# Fitting a minibinder to a greasy patch with acidic edges

A surface that mixes exposed hydrocarbon with negative charge asks two things of a binder: cover the oily side chains, and leave the carboxylates with either water or a polar partner. The site on this SRPBCC domain-containing protein from Cytophagales posed that problem. Phenylalanines and methionines lay between loops bearing the target's Asp43, Glu67 and Glu68, with a helix along one side.

The target sequence: MQSASQTKESVLTLTRQYDYPAEAVFNAFTEADALAEWWAPSDMFKVSALSLDFKPDGLFRFRMDTEEGPMWAKFTFGNIRRHDLIEFVLSFTDEKGTVTRAPFFESWPLEIFVRVTLEEEGGKTTLTLESSPFNATQQELDTFQQNKDSFRQGTEASLQRLEKILAR

The starting design, an 80-residue minibinder: LSKKKNGKKYILRAEVTIPYKGKMQLFVFEAEVDSDDTPEEKARKILLVALHYFAMMDGEKGKAPYYEFKRRYLEQLKNQ

Predicted structure:
């Protein structure tokens, strides 16, 4: 076992089937307005794309407007395989795009790694989303593990919104 | 209307107990505020943190606890 290895307990995994081909599901990540519309944990947020550069090391920058004010965040993309794999690091930012801590816990991981895989069979796609702390301290790992069932609910809400984008 | 920002930043801590998932639960949220912020601006910074917490952790079901937190927090501030 590696001393810096990530355990299964620090990985949140969600699986969802969509009645659409993998190309359609993949393309919901490639258009800024679409991605901003479905990547939200709740309708308390209005998400707007600031920019999208959909390639390895590219950024998706966005703002989340709420009745209490705006927040900013970004994806930093990693490996991408067309219609098959999208990896990114999720982080909160200030308005200028500099990474900041999450507003609701000091010990929430600064960065979350996300891997999305798509498997198509019979014109339907199974999406698997795995998220885990990225370069996290032990305290940050513990905070993620203690709250990951709740974090699952927000992520599931986003995957439900993805259905709406696909049905258009 | 012009305002100078001469204040110092500090951490404001809010503690509110609400009914949540079948029991009374204490929630503690912190926000960085300026000493020059109005009481309303300070409250809004706490409420933004609470809103994000309940939305991220409970999704659409986070509305009810968020608004209960907001109601109790604002009442708490009126009674100080």
């Amino acid at each position: 076992m590696q001393s810096a290895s990530q355990t299964k307990e620090s990985v949140l995994t969600l699986t969802r089937q969509y009645d659409y081909p993998a190309e359609a599901v993949f393309n919901a990540f490639t258009e800024a307005d679409a991605l901003a519309e479905w990547w939200a944990p709740s309708d308390m947020f209005k998400v707007s794309a600031l920019s999208l550069d959909f390639k390895p090391d590219g950024l998706f920058r966005f703002r989340m407007d709420t009745e209490e004010g705006p927040m900013w965040a970004k994806f930093t993309f990693g490996n991408i395989r067309r219609h098959d794999l999208i990896e990114f690091v999720l982080s909160f930012t200030d308005e200028k795009g500099t990474v900041t801590r999450a507003p609701f816990f000091e010990s929430w991981p600064l960065e979350i790694f996300v891997r999305v895989t798509l498997e198509e069979e019979g014109g339907k796609t199974t999406l698997t989303l795995e998220s885990s702390p990225f370069n996290a301290t032990q305290q940050e790992l513990d905070t993620f593990q203690q709250n990951k069932d709740s974090f699952r609910q927000g992520t599931e809400a986003s995957l439900q919104r993805l259905e709406k984008i696909l049905a258009r | 209307l012009s305002k100078k920002k001469n204040g110092k930043k500090y951490i404001l801590r809010a503690e509110v107990t609400i009914p949540y998932k079948g029991k009374m639960q204490l929630f503690v949220f912190e926000a960085e505020v300026d000493s020059d912020d109005t009481p309303e601006e300070k409250a809004r910074k706490i409420l933004l943190v609470a809103l994000h917490y309940f939305a991220m952790m409970d999704g659409e079901k986070g509305k009810a606890p968020y608004y209960e937190f907001k109601r109790r927090y604002l009442e708490q501030l009126k009674n100080q």

All structures and binding effects here were predicted by computer, not measured. At each step a script made one mutation in the incumbent, the best design so far, and only an improvement was carried forward.

## Along the acidic loops

When Leu48 to Ile was introduced into the binder's first helix, predicted binding declined. Leucine had rested against the target's Glu68 and Met71. Isoleucine kept both and added Gly69, while the binder's Met56 lost the target's Pro41. Isoleucine branches right beside the backbone, which may have suited this helical position less well.

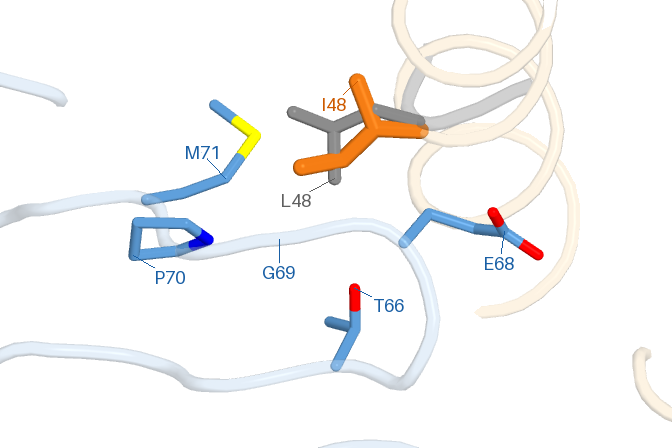
Leu48 to Ile near the target's Glu68, Gly69 and Met71, with the old side chain gray, the new one orange and target residues blue. Only one of the repeated predictions is pictured each time, with dashes for its possible hydrogen bonds; some don't hold up in repeat predictions, and the text doesn't count them.

For Arg44 to Asn, in the same binder helix, the model expected binding to fall. The long arginine had lain against the target's Glu68, which asparagine hardly reached. Shortening the side chain and removing a positive charge near an acid could both have contributed.

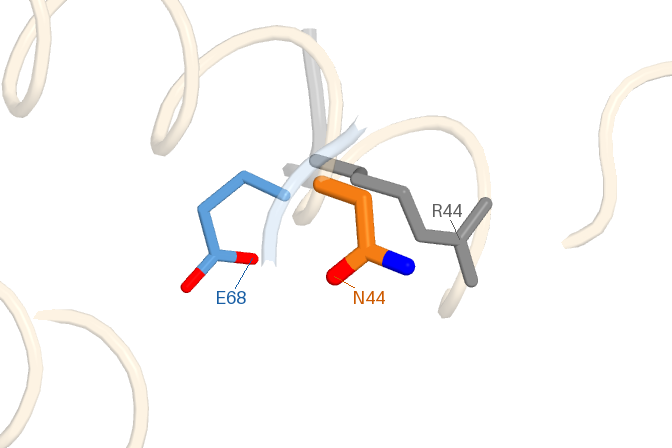
Arg44 to Asn beside the target's Glu68.

The Lys63 to Gln variant was predicted to associate with the target about as readily as the incumbent. This residue in the binder's second helix gave up a salt bridge to the target's Asp43 but stayed against Met44, and the binder's Met57 picked up the target's Phe105. Salt bridges near solvent often contribute little, since water competes for both partners.

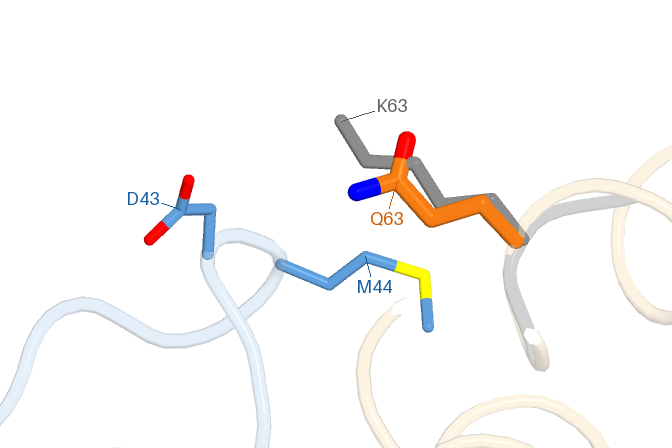
Lys63 to Gln with the target's Asp43 and Met44.

Gly59 to Thr, in the loop between the binder's helices, made predicted binding deteriorate. Glycine had only grazed the target, whereas threonine met its Ala157. Next door, however, the binder's Glu60 lost its contact with the target's Ser42 and its hydrogen bond to the Asp43 backbone. The turn may have needed glycine's flexibility to position that neighbor.

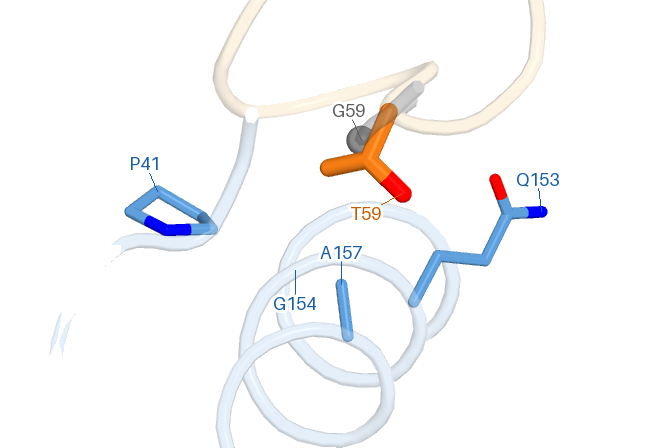
Gly59 to Thr among the target's Pro41, Gln153, Gly154 and Ala157.

## The binder's amino terminus and second helix

When Leu1 to Met was introduced, predicted binding held steady. Neither side chain made lasting contact with the target, as might be expected at the tip of the binder chain.

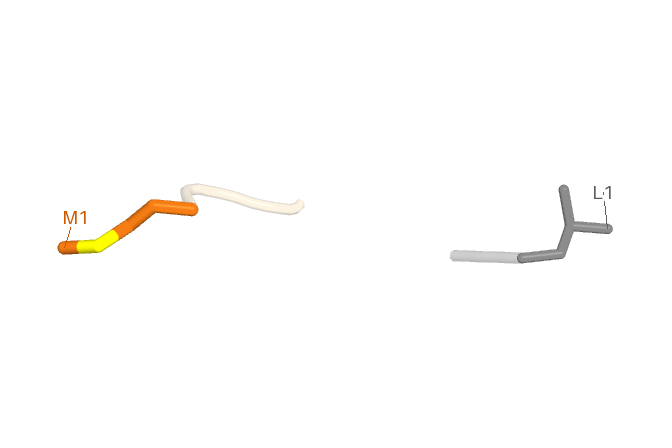
Leu1 to Met, with the old binder laid onto the new pose and no target residue close enough to draw.

For Tyr66 to Arg, the model expected binding to fall sharply. In the binder's second helix, tyrosine had both leaned on the target's Glu68 and hydrogen-bonded to it. A positive charge might seem a natural partner for that acid, but the variant could not be placed on the target with confidence, so its contacts were unknown.

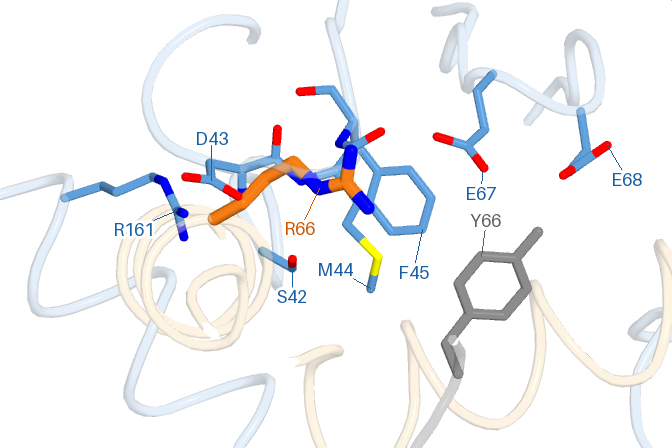
Tyr66 to Arg, laid onto the earlier design's pose, near the target's Asp43, Met44, Glu67 and Glu68.

The Tyr66 to Glu variant was predicted to associate far less readily than the incumbent, and it too lacked a reliable bound structure. Repulsion from the target's Glu67 and Glu68 was plausible, but could not account for the arginine result. With both charges faring badly, the simpler inference was that tyrosine's ring, its hydroxyl or both mattered.

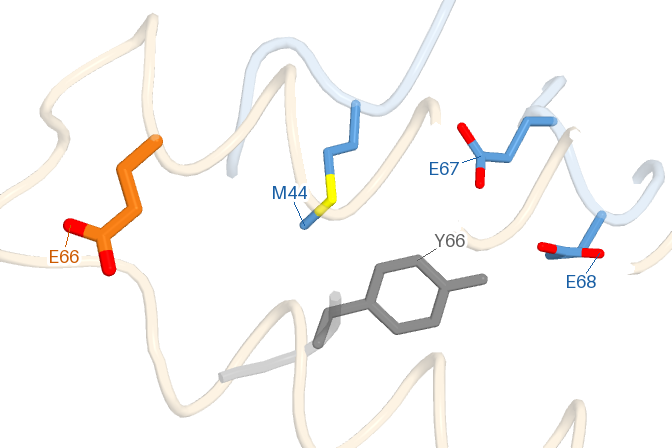
Tyr66 to Glu, laid onto the earlier design's pose, near the target's Met44, Glu67 and Glu68.

## The face of the first helix

Leu48 to Val: predicted binding deteriorated versus the incumbent, still the starting design. Valine touched the target's Glu68 and Met71 just as leucine had, so the contacts did not explain the loss. Like isoleucine, though, it branches at the beta carbon, a shape that helices tend to accommodate less easily.

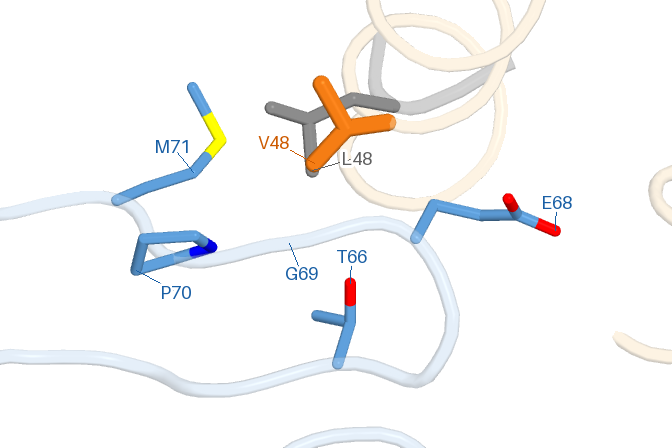
Leu48 to Val near the target's Glu68 and Met71.

When His52 to Phe was introduced, predicted binding improved. The binder's histidine had sat against the target's Phe45, Met64 and Met71. Phenylalanine kept these and extended to Thr66, Phe92, Pro103 and Phe104. Burying histidine's polar nitrogens without partners is costly, and a slightly larger hydrocarbon ring probably filled this oily pocket better. The Phe52 design became the incumbent.

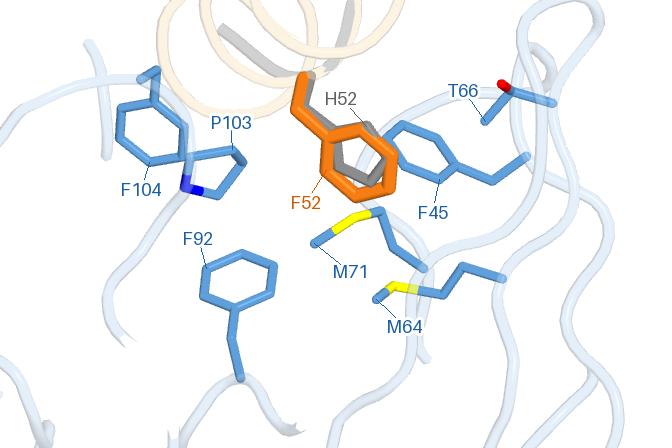
His52 to Phe among the target's Phe45, Met64, Thr66, Met71, Phe92, Pro103 and Phe104.

For Ala55 to Ile, the model expected binding to hold. Alanine had touched the target's Phe45, and isoleucine spread to Pro41, Ser42 and Met44 as well. The binder's Tyr66 and Tyr67 also gained contacts, while its Met56 lost the target's Phe151. There was apparently room for more bulk, but no net reward for it.

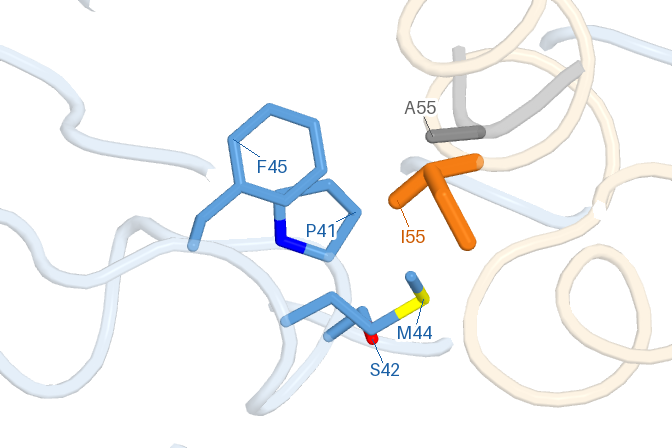
Ala55 to Ile with the target's Pro41, Ser42, Met44 and Phe45.

The Leu51 to Asn variant was predicted to associate less readily than the incumbent. The binder's leucine had nestled against the target's Met44, Phe45 and Thr66, which asparagine only brushed, and Phe52 lost its contact with the target's Pro103. A polar amide was probably a poor cover for this largely nonpolar ledge.

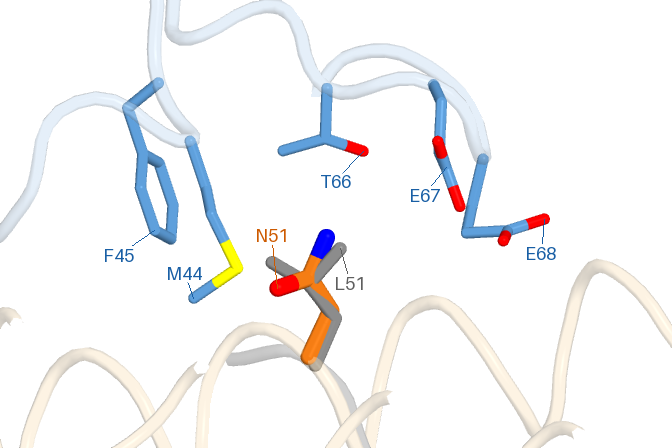
Leu51 to Asn near the target's Met44, Phe45 and Thr66.

Leu51 to Tyr also lowered predicted binding. Tyrosine hydrogen-bonded to the backbone of the target's Met44 and reached Glu67 and Glu68, but gave up Phe45. Meanwhile the binder's Phe52 lost the target's Phe92 and Pro103. The large ring may have unseated its neighbor by more than a new hydrogen bond could repay.

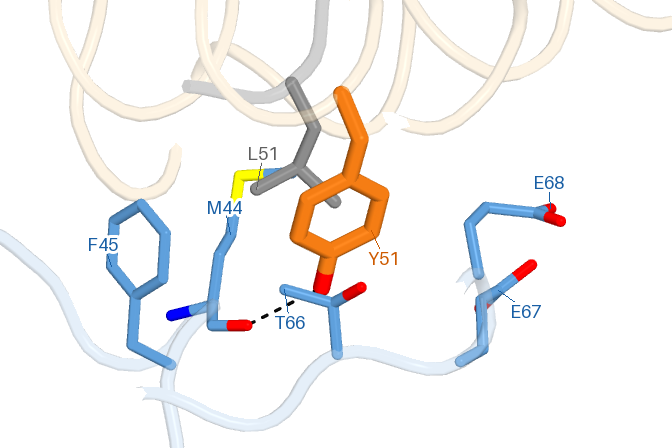
Leu51 to Tyr with the target's Met44, Phe45, Thr66, Glu67 and Glu68.

When Leu48 to Tyr was introduced, predicted binding stayed level. The ring retained the target's Glu68 and Met71, added Gly69, Pro70 and Pro103, and made a hydrogen bond to the Pro70 backbone. Those gains may have been offset deeper in, where the binder's Phe52 lost the target's Met64 and Phe92, and Leu51 lost Phe45.

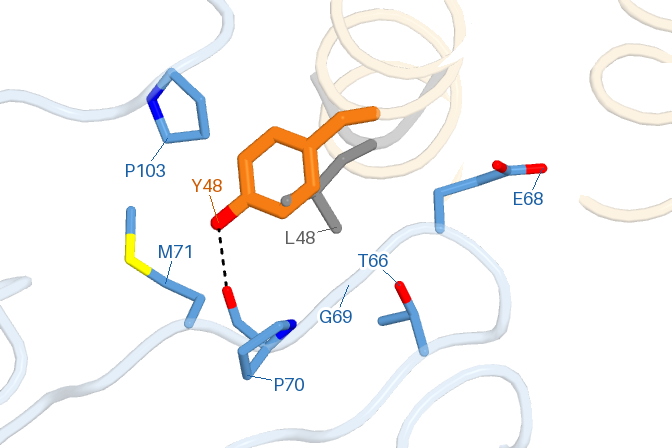
Leu48 to Tyr with the target's Glu68, Gly69, Pro70, Met71 and Pro103.

For Leu48 to Phe, the model again expected binding to hold. Phenylalanine covered the same target residues as tyrosine without the hydrogen bond, suggesting that the hydroxyl added little overall. The binder's position 48 thus tolerated rings, while both beta-branched residues had fared worse, although those were tested before Phe52 arrived.

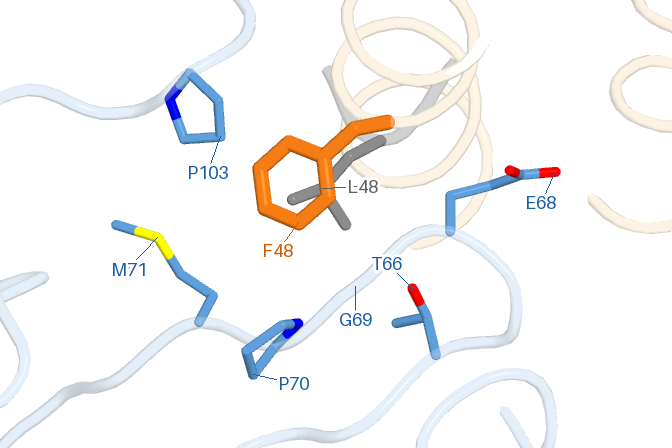
Leu48 to Phe with the target's Glu68, Gly69, Pro70, Met71 and Pro103.

The Leu51 to Val variant was predicted to associate about as readily as the incumbent. Valine stayed on the target's Met44 and Thr66, traded Phe45 for Glu68, and left the contacts of the binder's Phe52 intact. Together with the asparagine and tyrosine results, this suggested that a compact, nonpolar side chain suited position 51. It also showed that beta branching was not penalized everywhere along the helix.

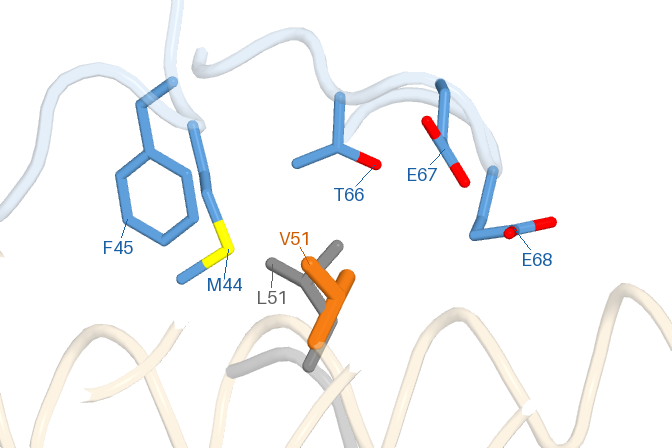
Leu51 to Val near the target's Met44, Phe45, Thr66 and Glu68.

## Around the target's helix and phenylalanine loop

Asp58 to Asn: predicted binding improved over the incumbent. At the end of the binder's first helix, aspartate had only skimmed the target's Ser150 and Gln153, and asparagine did the same while also grazing Gly154. The binder's Met56 exchanged the target's Pro41 for Phe92. Such small shifts did not clearly explain the gain, though a neutral amide may have been easier to bring near the target than a carboxylate. Asn58 joined Phe52 in the new incumbent.

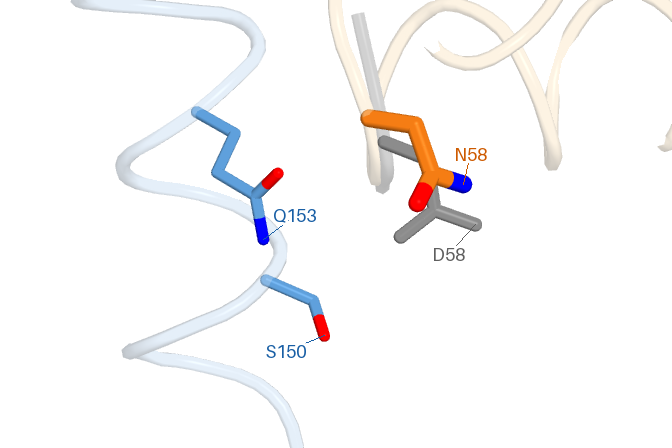
Asp58 to Asn near the target's Ser150 and Gln153.

When Phe29 to Trp was introduced into the binder's second strand, predicted binding dropped steeply. Either ring made only glancing contact with the target's Phe104, yet the binder settled in a different position. Its Gln25 and Phe27 met the target's Phe105, while Leu47, Leu48 and Val49 lost Glu68, Met71 and Pro103, respectively. The larger ring may have disturbed how the binder's strands supported its first helix.

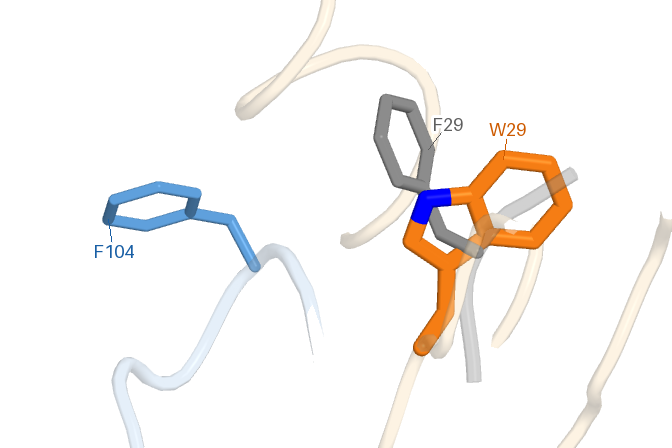
Phe29 to Trp beside the target's Phe104.

For Met56 to Val, in the binder's first helix, the model expected binding to hold. The shorter side chain no longer reached the target's Phe92 but kept Phe104 and Phe151, which apparently sufficed. The incumbent retained its methionine.

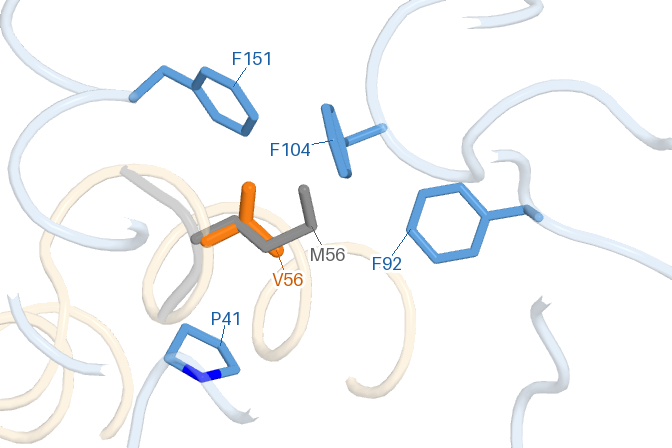
Met56 to Val among the target's Pro41, Phe92, Phe104 and Phe151.

## The resulting complex

The best design carried two mutations, His52 to Phe and Asp58 to Asn. It was predicted to bind far better than the starting design, and its interface was modelled with confidence.

The final sequence: LSKKKNGKKYILRAEVTIPYKGKMQLFVFEAEVDSDDTPEEKARKILLVALFYFAMMNGEKGKAPYYEFKRRYLEQLKNQ

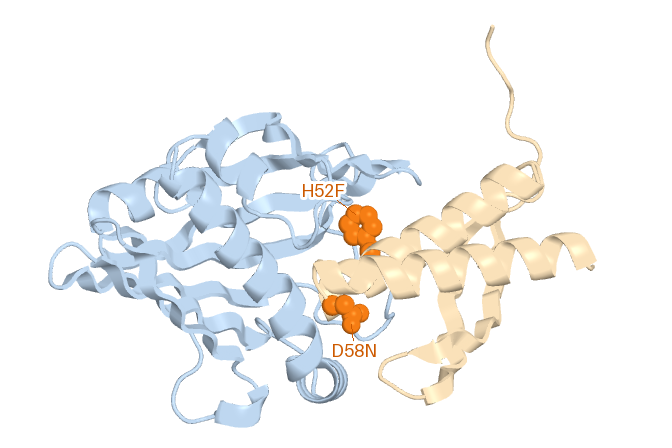
The whole final complex, with the target pale blue, the binder pale orange and the mutated Phe52 and Asn58 side chains as orange spheres.

## What this target wants from a binder

At the center, the predictions favored phenylalanine over histidine at binder position 52, in the pocket lined by the target's Phe45, Met64, Met71, Phe92 and Phe104. Around it they favored nonpolar side chains: leucine or valine at 51, leucine or an aromatic ring at 48, methionine or valine at 56, and alanine or isoleucine at 55. The binder's Val49, Tyr53 and Met57 covered the target's loop around Phe104, but were never varied.

At the edges, the predictions favored keeping the binder's Tyr66 and Arg44 by the target's Glu68, glycine in the turn at 59, and neutral asparagine over aspartate at 58. The binder's Tyr67 and Lys70 supplied untested polar contacts to the Glu67 and Glu68 loop, while the salt bridge from its Lys63 appeared dispensable.

The predictions argued most strongly against replacing the binder's Tyr66 with a charged residue or enlarging Phe29 to tryptophan. They also disfavored beta branching at 48 and polar or bulky residues at 51. Extra contacts alone were a poor guide, because larger side chains often gained them while a neighbor lost its own.